User: The target is a bacterial UDP-N-acetylglucosamine 2-epimerase (non-hydrolyzing), with this sequence: MKVLLVAGARPNFPKIAPIAAALRRSPDLFAPPVVVHTGQHYDYQLSEIFFEELELGPPQYHLQARADAGPVRQLADIMDKFDPVLVDEEPDLVLVVGDVSSTVACSLSAATRQIPVGHVEAGLRSGDRTMPEEINRVAVDAVADMLFTHCAEADQHLQAEQVPSRCIFRIGNVMIDTLRQFLPKAQASDALARHGVTAGEFGLVTLHRPSNVDDAQTLDGILSALLEIAAQIELVFPVHPRTRQRLDSFGFTQKLASAPGVTLCNPLGYIDMLALQAAARVVLVDSGGIQEETTALGVPCMTLRPNTERRVTIDEGTNTLVGTTPADIVTTATDILEHGGKAGRIPELWDGKASDRLVDVLRNGIVRR

My starting minibinder, 67 residues long, is: MEEFRRRFDEIARRHDDRNSEEVARELLELAVQYIMEVAASDDDNDIDLYREILELARRALLMVRRR

Predicted starting complex, target first:
């Protein structure tokens, strides 16, 4: 069986890496997986450290899809560049992950060629159809033949959307496979010393969502809350390129860079980010993946969004959905620092074996919808 | 978009339990064709148009693939 793995952005790599490794461990049933990177060449250069750290190896294809076009043109460009790969490789299955533009584009291309589509991280719903990610994942879940889910809530969403139960496979969370594999290396590293922090004595901050960083008023409010928190605990803030551009253009960079208790740094590799997450007193984020990683690590997480598609991390884990109101951010952080965060527990099947369960499903044959 | 929706509705109306896979394939091909036509035009292709194309394709596929 030849499986084609699609990666469109850096968040996809921790999801496909454990799947690629699991397929390679069964060479009697699976050809070496074909990894396709859809992003531009400079995105590949920025992602190269992730390929090495995650032991994924270089992708077999680099599509160099346009990033400067509108969303329909981006979709068409990926599809135009991906279609020849399908002709050349003739895969038995295309696996897509998550909810980015390439997830949709590659699913549509494969489906029109009657090639089976598997969707990993299927069934997640924020309820906000204005978010491009929500548009993407509901579309992919309608196209996919095999849907691999993290949790019971994802199964319920797919069933409510009339996906047949025979197409839904509850495997757990493949990102936790990667986390468990590399946590020992991260803990043995000198990452904390290199970043000048002590375990349990700092907070970790990441911000990148357009809704948080593209509006000056919203971003200024969040930064004001962070400055108040920095008076209570040191904050380490790896600055996403989009956020850095916005900080510069709005004139906020000096205020943040000169603030006592705030340390800005460049984007981190996987190992350093994992080391800091595992050792942080609290993590403040607007991403989806860190909500799940912190839950698996037992680290308090504050999600700076009005909603989330990762509700299991709230209901069972260590995540608190805070929103972006500055007073709520400060109050929640202060409460965590004084009283500790939610104890939480590791959700069912988040045990480091999700990719092995995915491969076991594929051994039983490809399901068509 | 009106012409695209009309063609979608025509294909979807041919659906019965015996041809679901074929109708689903035709709807997917039409969605891809329309994406390529919109992308080739000089018109703005904003998030609202993107959402409308994908939502129409999704709803039609779910109706055809319901079983």

Where does it sit?

Reply: Its second and third helices lie across a largely helical, hydrophobic surface of the target. The second helix covers the target's Val72, Leu75, Ala76, Met79 and Thr112, while the third runs past Pro71, Val104 and the stretch from Ile135 to Val143. The binder's connecting loop sits by the target's Gly70 and Arg73. All the structures and binding changes here are computed by a model, and none is measured.

User: Does threonine in place of Ala57 make this a weaker binder?

Reply: No, it is predicted to be a stronger one. Position 57 is in the binder's third helix, and neither side chain keeps a steady contact with the target. The binder's Ile35 does newly reach the target's Met79, so the larger residue may subtly shift the helices, but no direct contact explains the gain. This variant becomes the incumbent, the best design so far and the base for the next replacement.

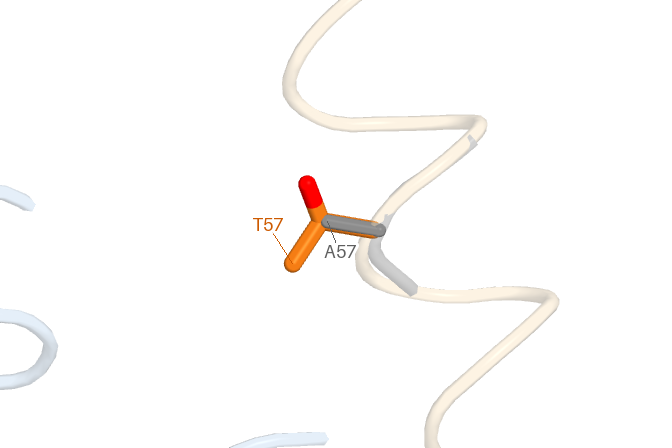
Threonine in place of Ala57, with the old side chain gray and the new one orange; target residues are blue in these close-ups, but none is near enough to appear here. Throughout, dashed lines are the polar contacts of just the one model drawn; the text follows the consensus of the predictions, so the two can differ.

User: Should I prioritize aspartate in place of Asn45 when choosing which binders to make?

Reply: Yes, predicted binding rises. In the binder's loop, asparagine rests only against the target's Gly70. Aspartate lies along Gly70 through Arg73, hydrogen bonds to the backbone of Val72 and Arg73, and forms a salt bridge with Arg73. Those residues begin a target helix, where exposed backbone NH groups suit a carboxylate, which probably explains the gain. The binder's Ile35 and Leu49 also meet Val72, and its Val38 gains a backbone hydrogen bond to Arg73. The incumbent now carries Thr57 and Asp45.

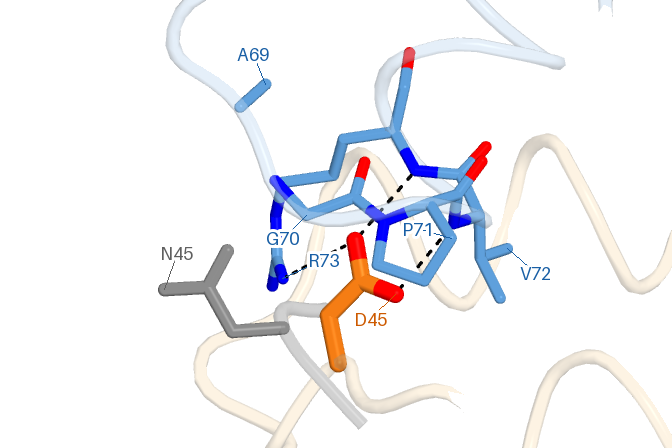
Aspartate in place of Asn45, with the target's Gly70, Pro71, Val72 and Arg73.

User: Can you tell me whether glutamine in place of Glu29 improves or worsens binding?

Reply: Neither; it looks neutral in the prediction. Both side chains, on the binder's second helix, only graze the target's Thr112, so removing the charge apparently disturbs little. The incumbent stays.

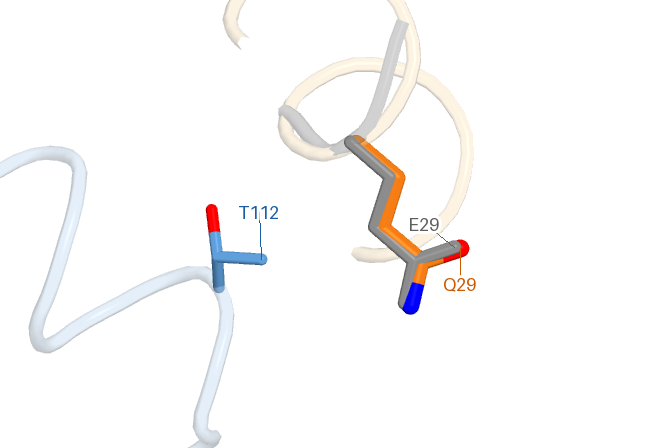
Glutamine in place of Glu29, with the target's Thr112.

User: Which direction does affinity move with arginine in place of Leu62?

Reply: Predicted affinity stays about where it is. Leucine, late in the binder's third helix, leans on the target's Ala142, whereas arginine reaches Glu161. Despite the opposite charges, no salt bridge appears, so this seems an even exchange of peripheral contacts. Leu62 is kept.

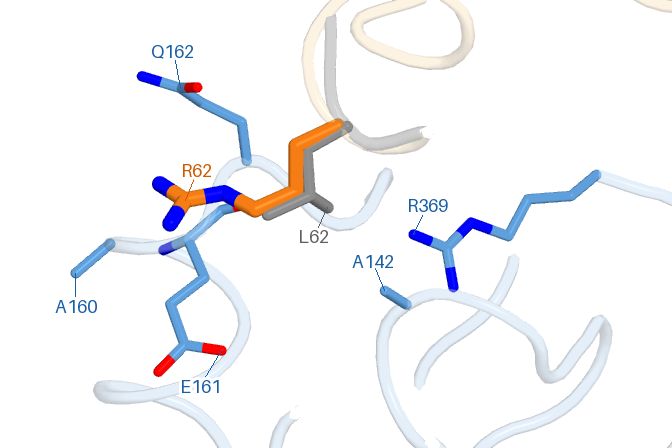
Arginine in place of Leu62, with the target's Ala142, Glu161 and Gln162.

User: I'm thinking about glutamate in place of Arg65. Worth it?

Reply: Probably not; binding is predicted to fall. Near the end of the binder's third helix, arginine hydrogen bonds to the backbone of the target's Ala142 and Val143, although it lies close to the like-charged Arg369. Glutamate makes a salt bridge with Arg369 but cannot donate those hydrogen bonds. The binder also loses the contacts of Val32 with the target's Thr112 and Leu62 with Ala142, plus Arg51's hydrogen bond to the backbone of Arg129. Together these losses appear to outweigh the better charge pairing, and Arg65 stays.

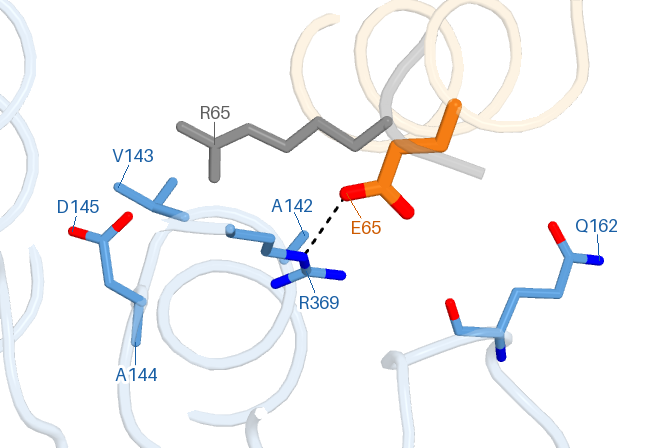
Glutamate in place of Arg65, with the target's Ala142, Val143 and Arg369.

User: Could aspartate in place of Glu21 give the binder a tighter hold?

Reply: No, the modelled hold stays similar. Neither acid engages the target steadily from this spot on the binder's second helix. A distant contact between the binder's Arg66 and the target's Gln162 lapses, at no evident cost. The incumbent is unchanged.

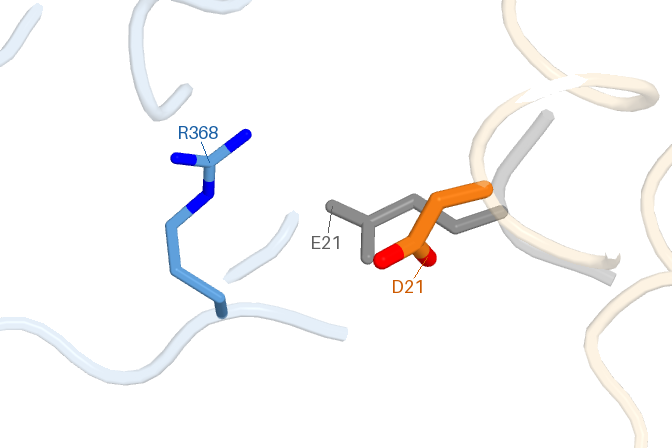
Aspartate in place of Glu21, with the target's Arg368.

User: Does arginine in place of Tyr50 make this a weaker binder?

Reply: Yes, far weaker by prediction. From the binder's third helix, tyrosine nestles among the target's Pro71, Val72, Leu75, Ile135 and Asn136, hydrogen bonding to Asn136. Arginine keeps a hydrogen bond there and adds one to Ser101, but loses Val72 and Ile135, and the binder's Ile47 also leaves Ile135. Extra hydrogen bonding apparently cannot make up for putting a flexible, charged chain where a broad ring fills a mostly nonpolar pocket. Tyr50 stays.

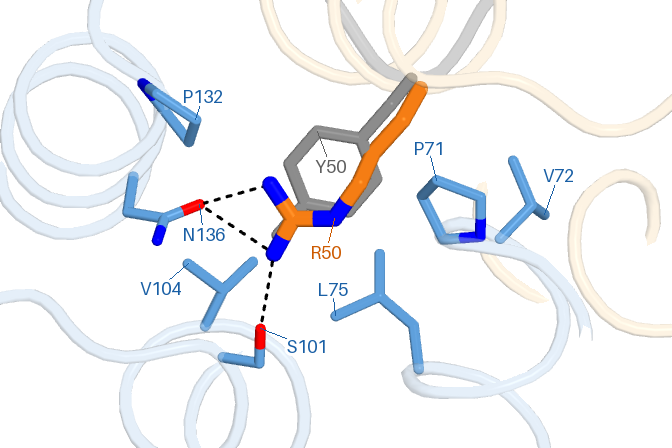
Arginine in place of Tyr50, with the target's Pro71, Val72, Leu75, Ser101 and Asn136.

User: Should I prioritize serine in place of Asp46?

Reply: There is no particular reason to, as expected binding is about the same. Either residue in this binder loop position merely brushes the target's Pro71. Unlike neighboring Asp45, this aspartate has no charged partner on the target, which may be why it is dispensable. The incumbent stands.

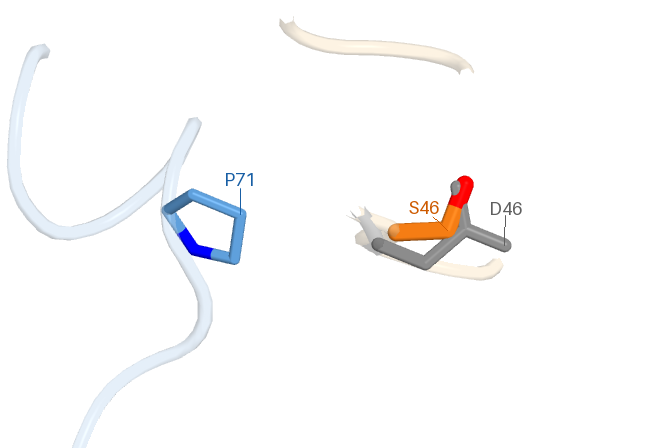
Serine in place of Asp46, with the target's Pro71.

User: Does tryptophan in place of Ser41 improve or worsen binding?

Reply: It worsens predicted binding. This binder loop residue hydrogen bonds to the target's Arg73 through its backbone either way, and the big ring finds no new partner. The binder's Val38 loses its backbone bond to Arg73, while its Arg25 gains a hydrogen bond to the target's Gln114. Bulk may strain the loop, but the contacts do not settle the cause. Ser41 is retained.

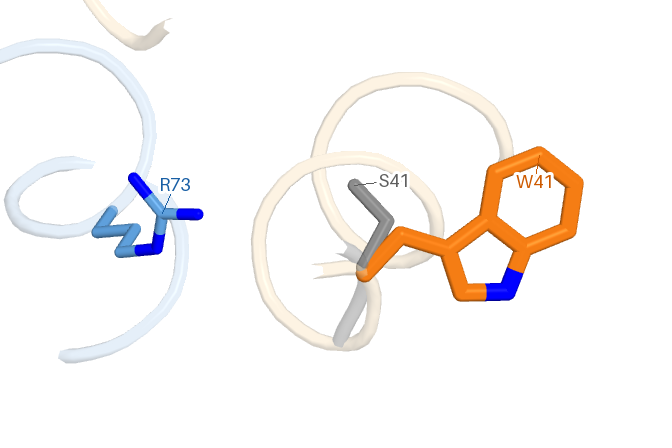
Tryptophan in place of Ser41, with the target's Arg73.

User: Which way does affinity move with alanine in place of Val38?

Reply: Hardly at all, according to the model. Valine, in the binder's second helix, sits against the target's Val72 and makes that backbone bond to Arg73; alanine only skims Val72. The binder's Ile35 also loses Val72, its Asp43 loses a backbone bond to Arg73, and its Arg66 leaves Gln162. The contacts do not explain why so much is tolerated, but they suggest that losing Val38's bond is not enough to account for the tryptophan result. The incumbent keeps Val38.

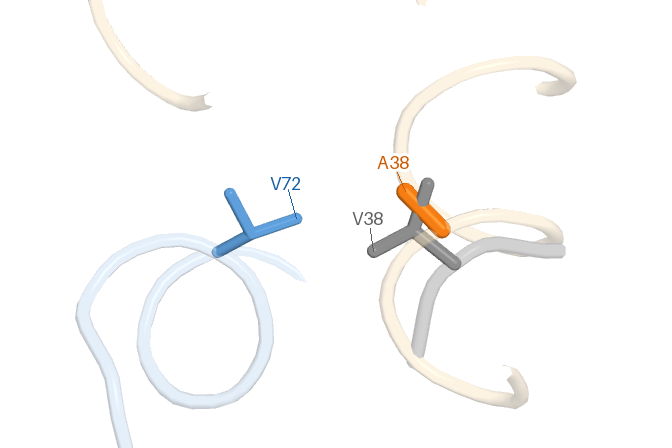
Alanine in place of Val38, with the target's Val72.

User: I'm considering glutamate in place of Asp43. Is it worthwhile?

Reply: Not for binding; no real change is expected. This binder loop residue bonds to the target's Arg73 through its backbone, which a longer side chain leaves intact. The binder's Arg66 again slips away from the target's Gln162 without apparent effect. Asp43 stays.

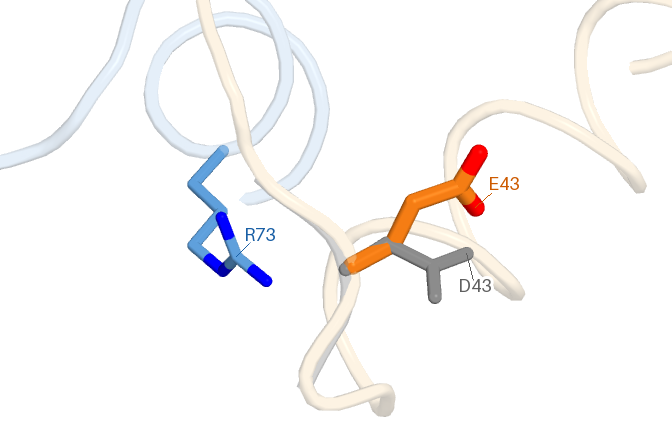
Glutamate in place of Asp43, with the target's Arg73.

User: Could alanine in place of Val32 tighten the hold?

Reply: No, the computed hold is much the same. Valine, midway along the binder's second helix, contacts the target's Met79 and Thr112, and alanine just reaches them. That packing seems to contribute little, perhaps because the binder's Ile35 and Met36 also cover Met79. The incumbent remains.

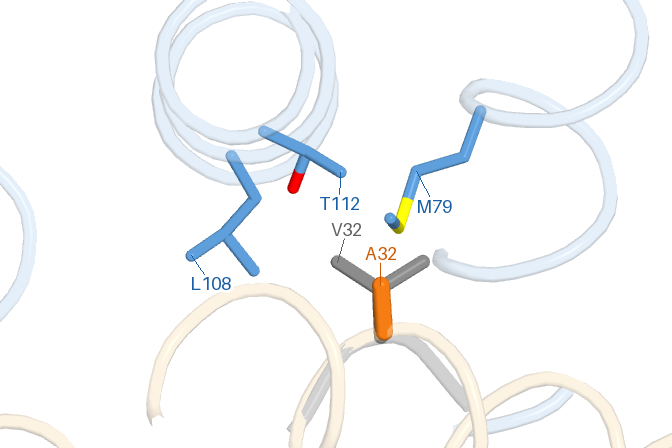
Alanine in place of Val32, with the target's Met79, Leu108 and Thr112.

User: Does isoleucine in place of Leu54 weaken the binder?

Reply: Yes, it is predicted to bind more weakly. Leucine extends from the binder's third helix to the target's Val104, Ile135 and Ala139, while isoleucine keeps only Ile135. The binder's Ile35, Ile47 and Arg66 also lose the target's Val72, Ile135 and Gln162, respectively. The two side chains are equal in size, so shape is the likely cause: isoleucine branches closer to the backbone and seems to fill this hollow less well. Leu54 stays.

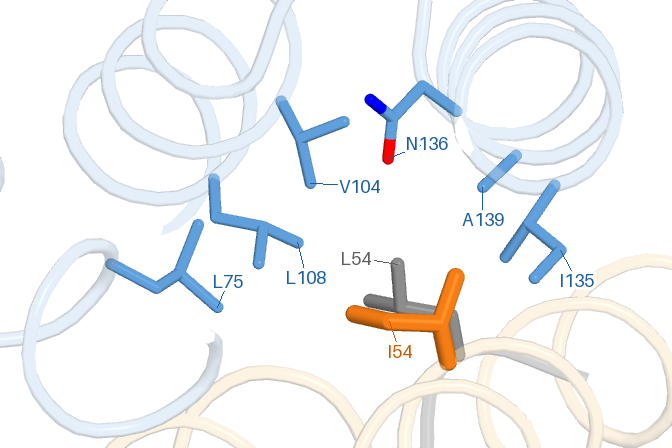
Isoleucine in place of Leu54, with the target's Val104, Ile135 and Ala139.

User: Should serine in place of Asp43 be a priority?

Reply: Not especially; predicted binding is essentially unchanged. The binder loop's backbone bond to the target's Arg73 survives, as it does with glutamate. Neither length nor negative charge seems important here, and the incumbent stands.

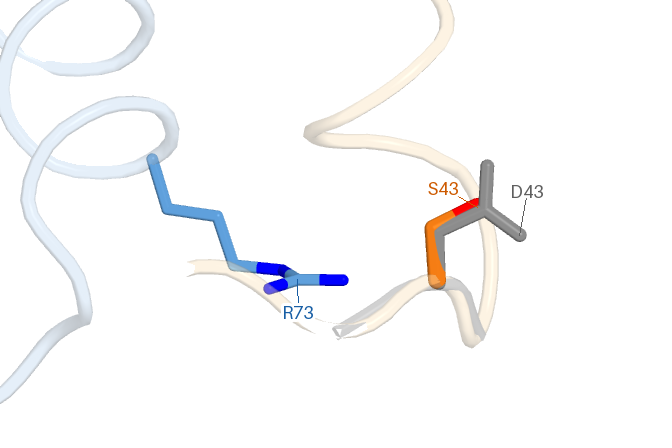
Serine in place of Asp43, with the target's Arg73.

User: Which design is best overall?

Reply: The incumbent, with threonine in place of Ala57 and aspartate in place of Asn45. It is predicted to bind far better than the starting design, and its interface is modelled with confidence. Its sequence is: MEEFRRRFDEIARRHDDRNSEEVARELLELAVQYIMEVAASDDDDDIDLYREILELTRRALLMVRRR

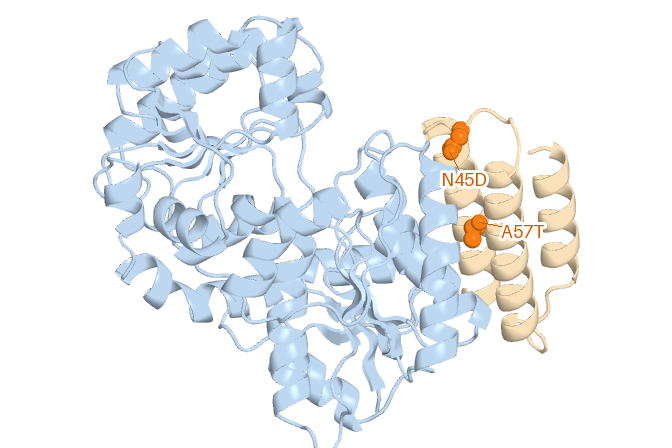
The final complex, with the target pale blue, the binder pale orange and the side chains that differ from the start as orange spheres.

User: So what does this target want from a binder?

Reply: The predictions favor a well-fitted hydrophobic center with polar anchors at either end. On the binder, that means tyrosine at 50, filling the pocket by the target's Val72, Leu75 and Ile135 while bonding to Asn136, and leucine at 54, reaching Val104 and Ala139. One anchor is aspartate at 45, meeting the target's Arg73 and the backbone at the start of its helix. The other is arginine at 65, donating hydrogen bonds to the backbone of the target's Ala142 and Val143. Threonine at 57 is also favored, for reasons the contacts leave unclear.

Binder positions 21, 29, 32, 38, 43, 46 and 62 tolerate the single replacements tried, without predicted gain. The predictions argue against arginine at 50, isoleucine at 54, a bulky tryptophan at 41, and giving up the hydrogen bonds at 65 for a salt bridge.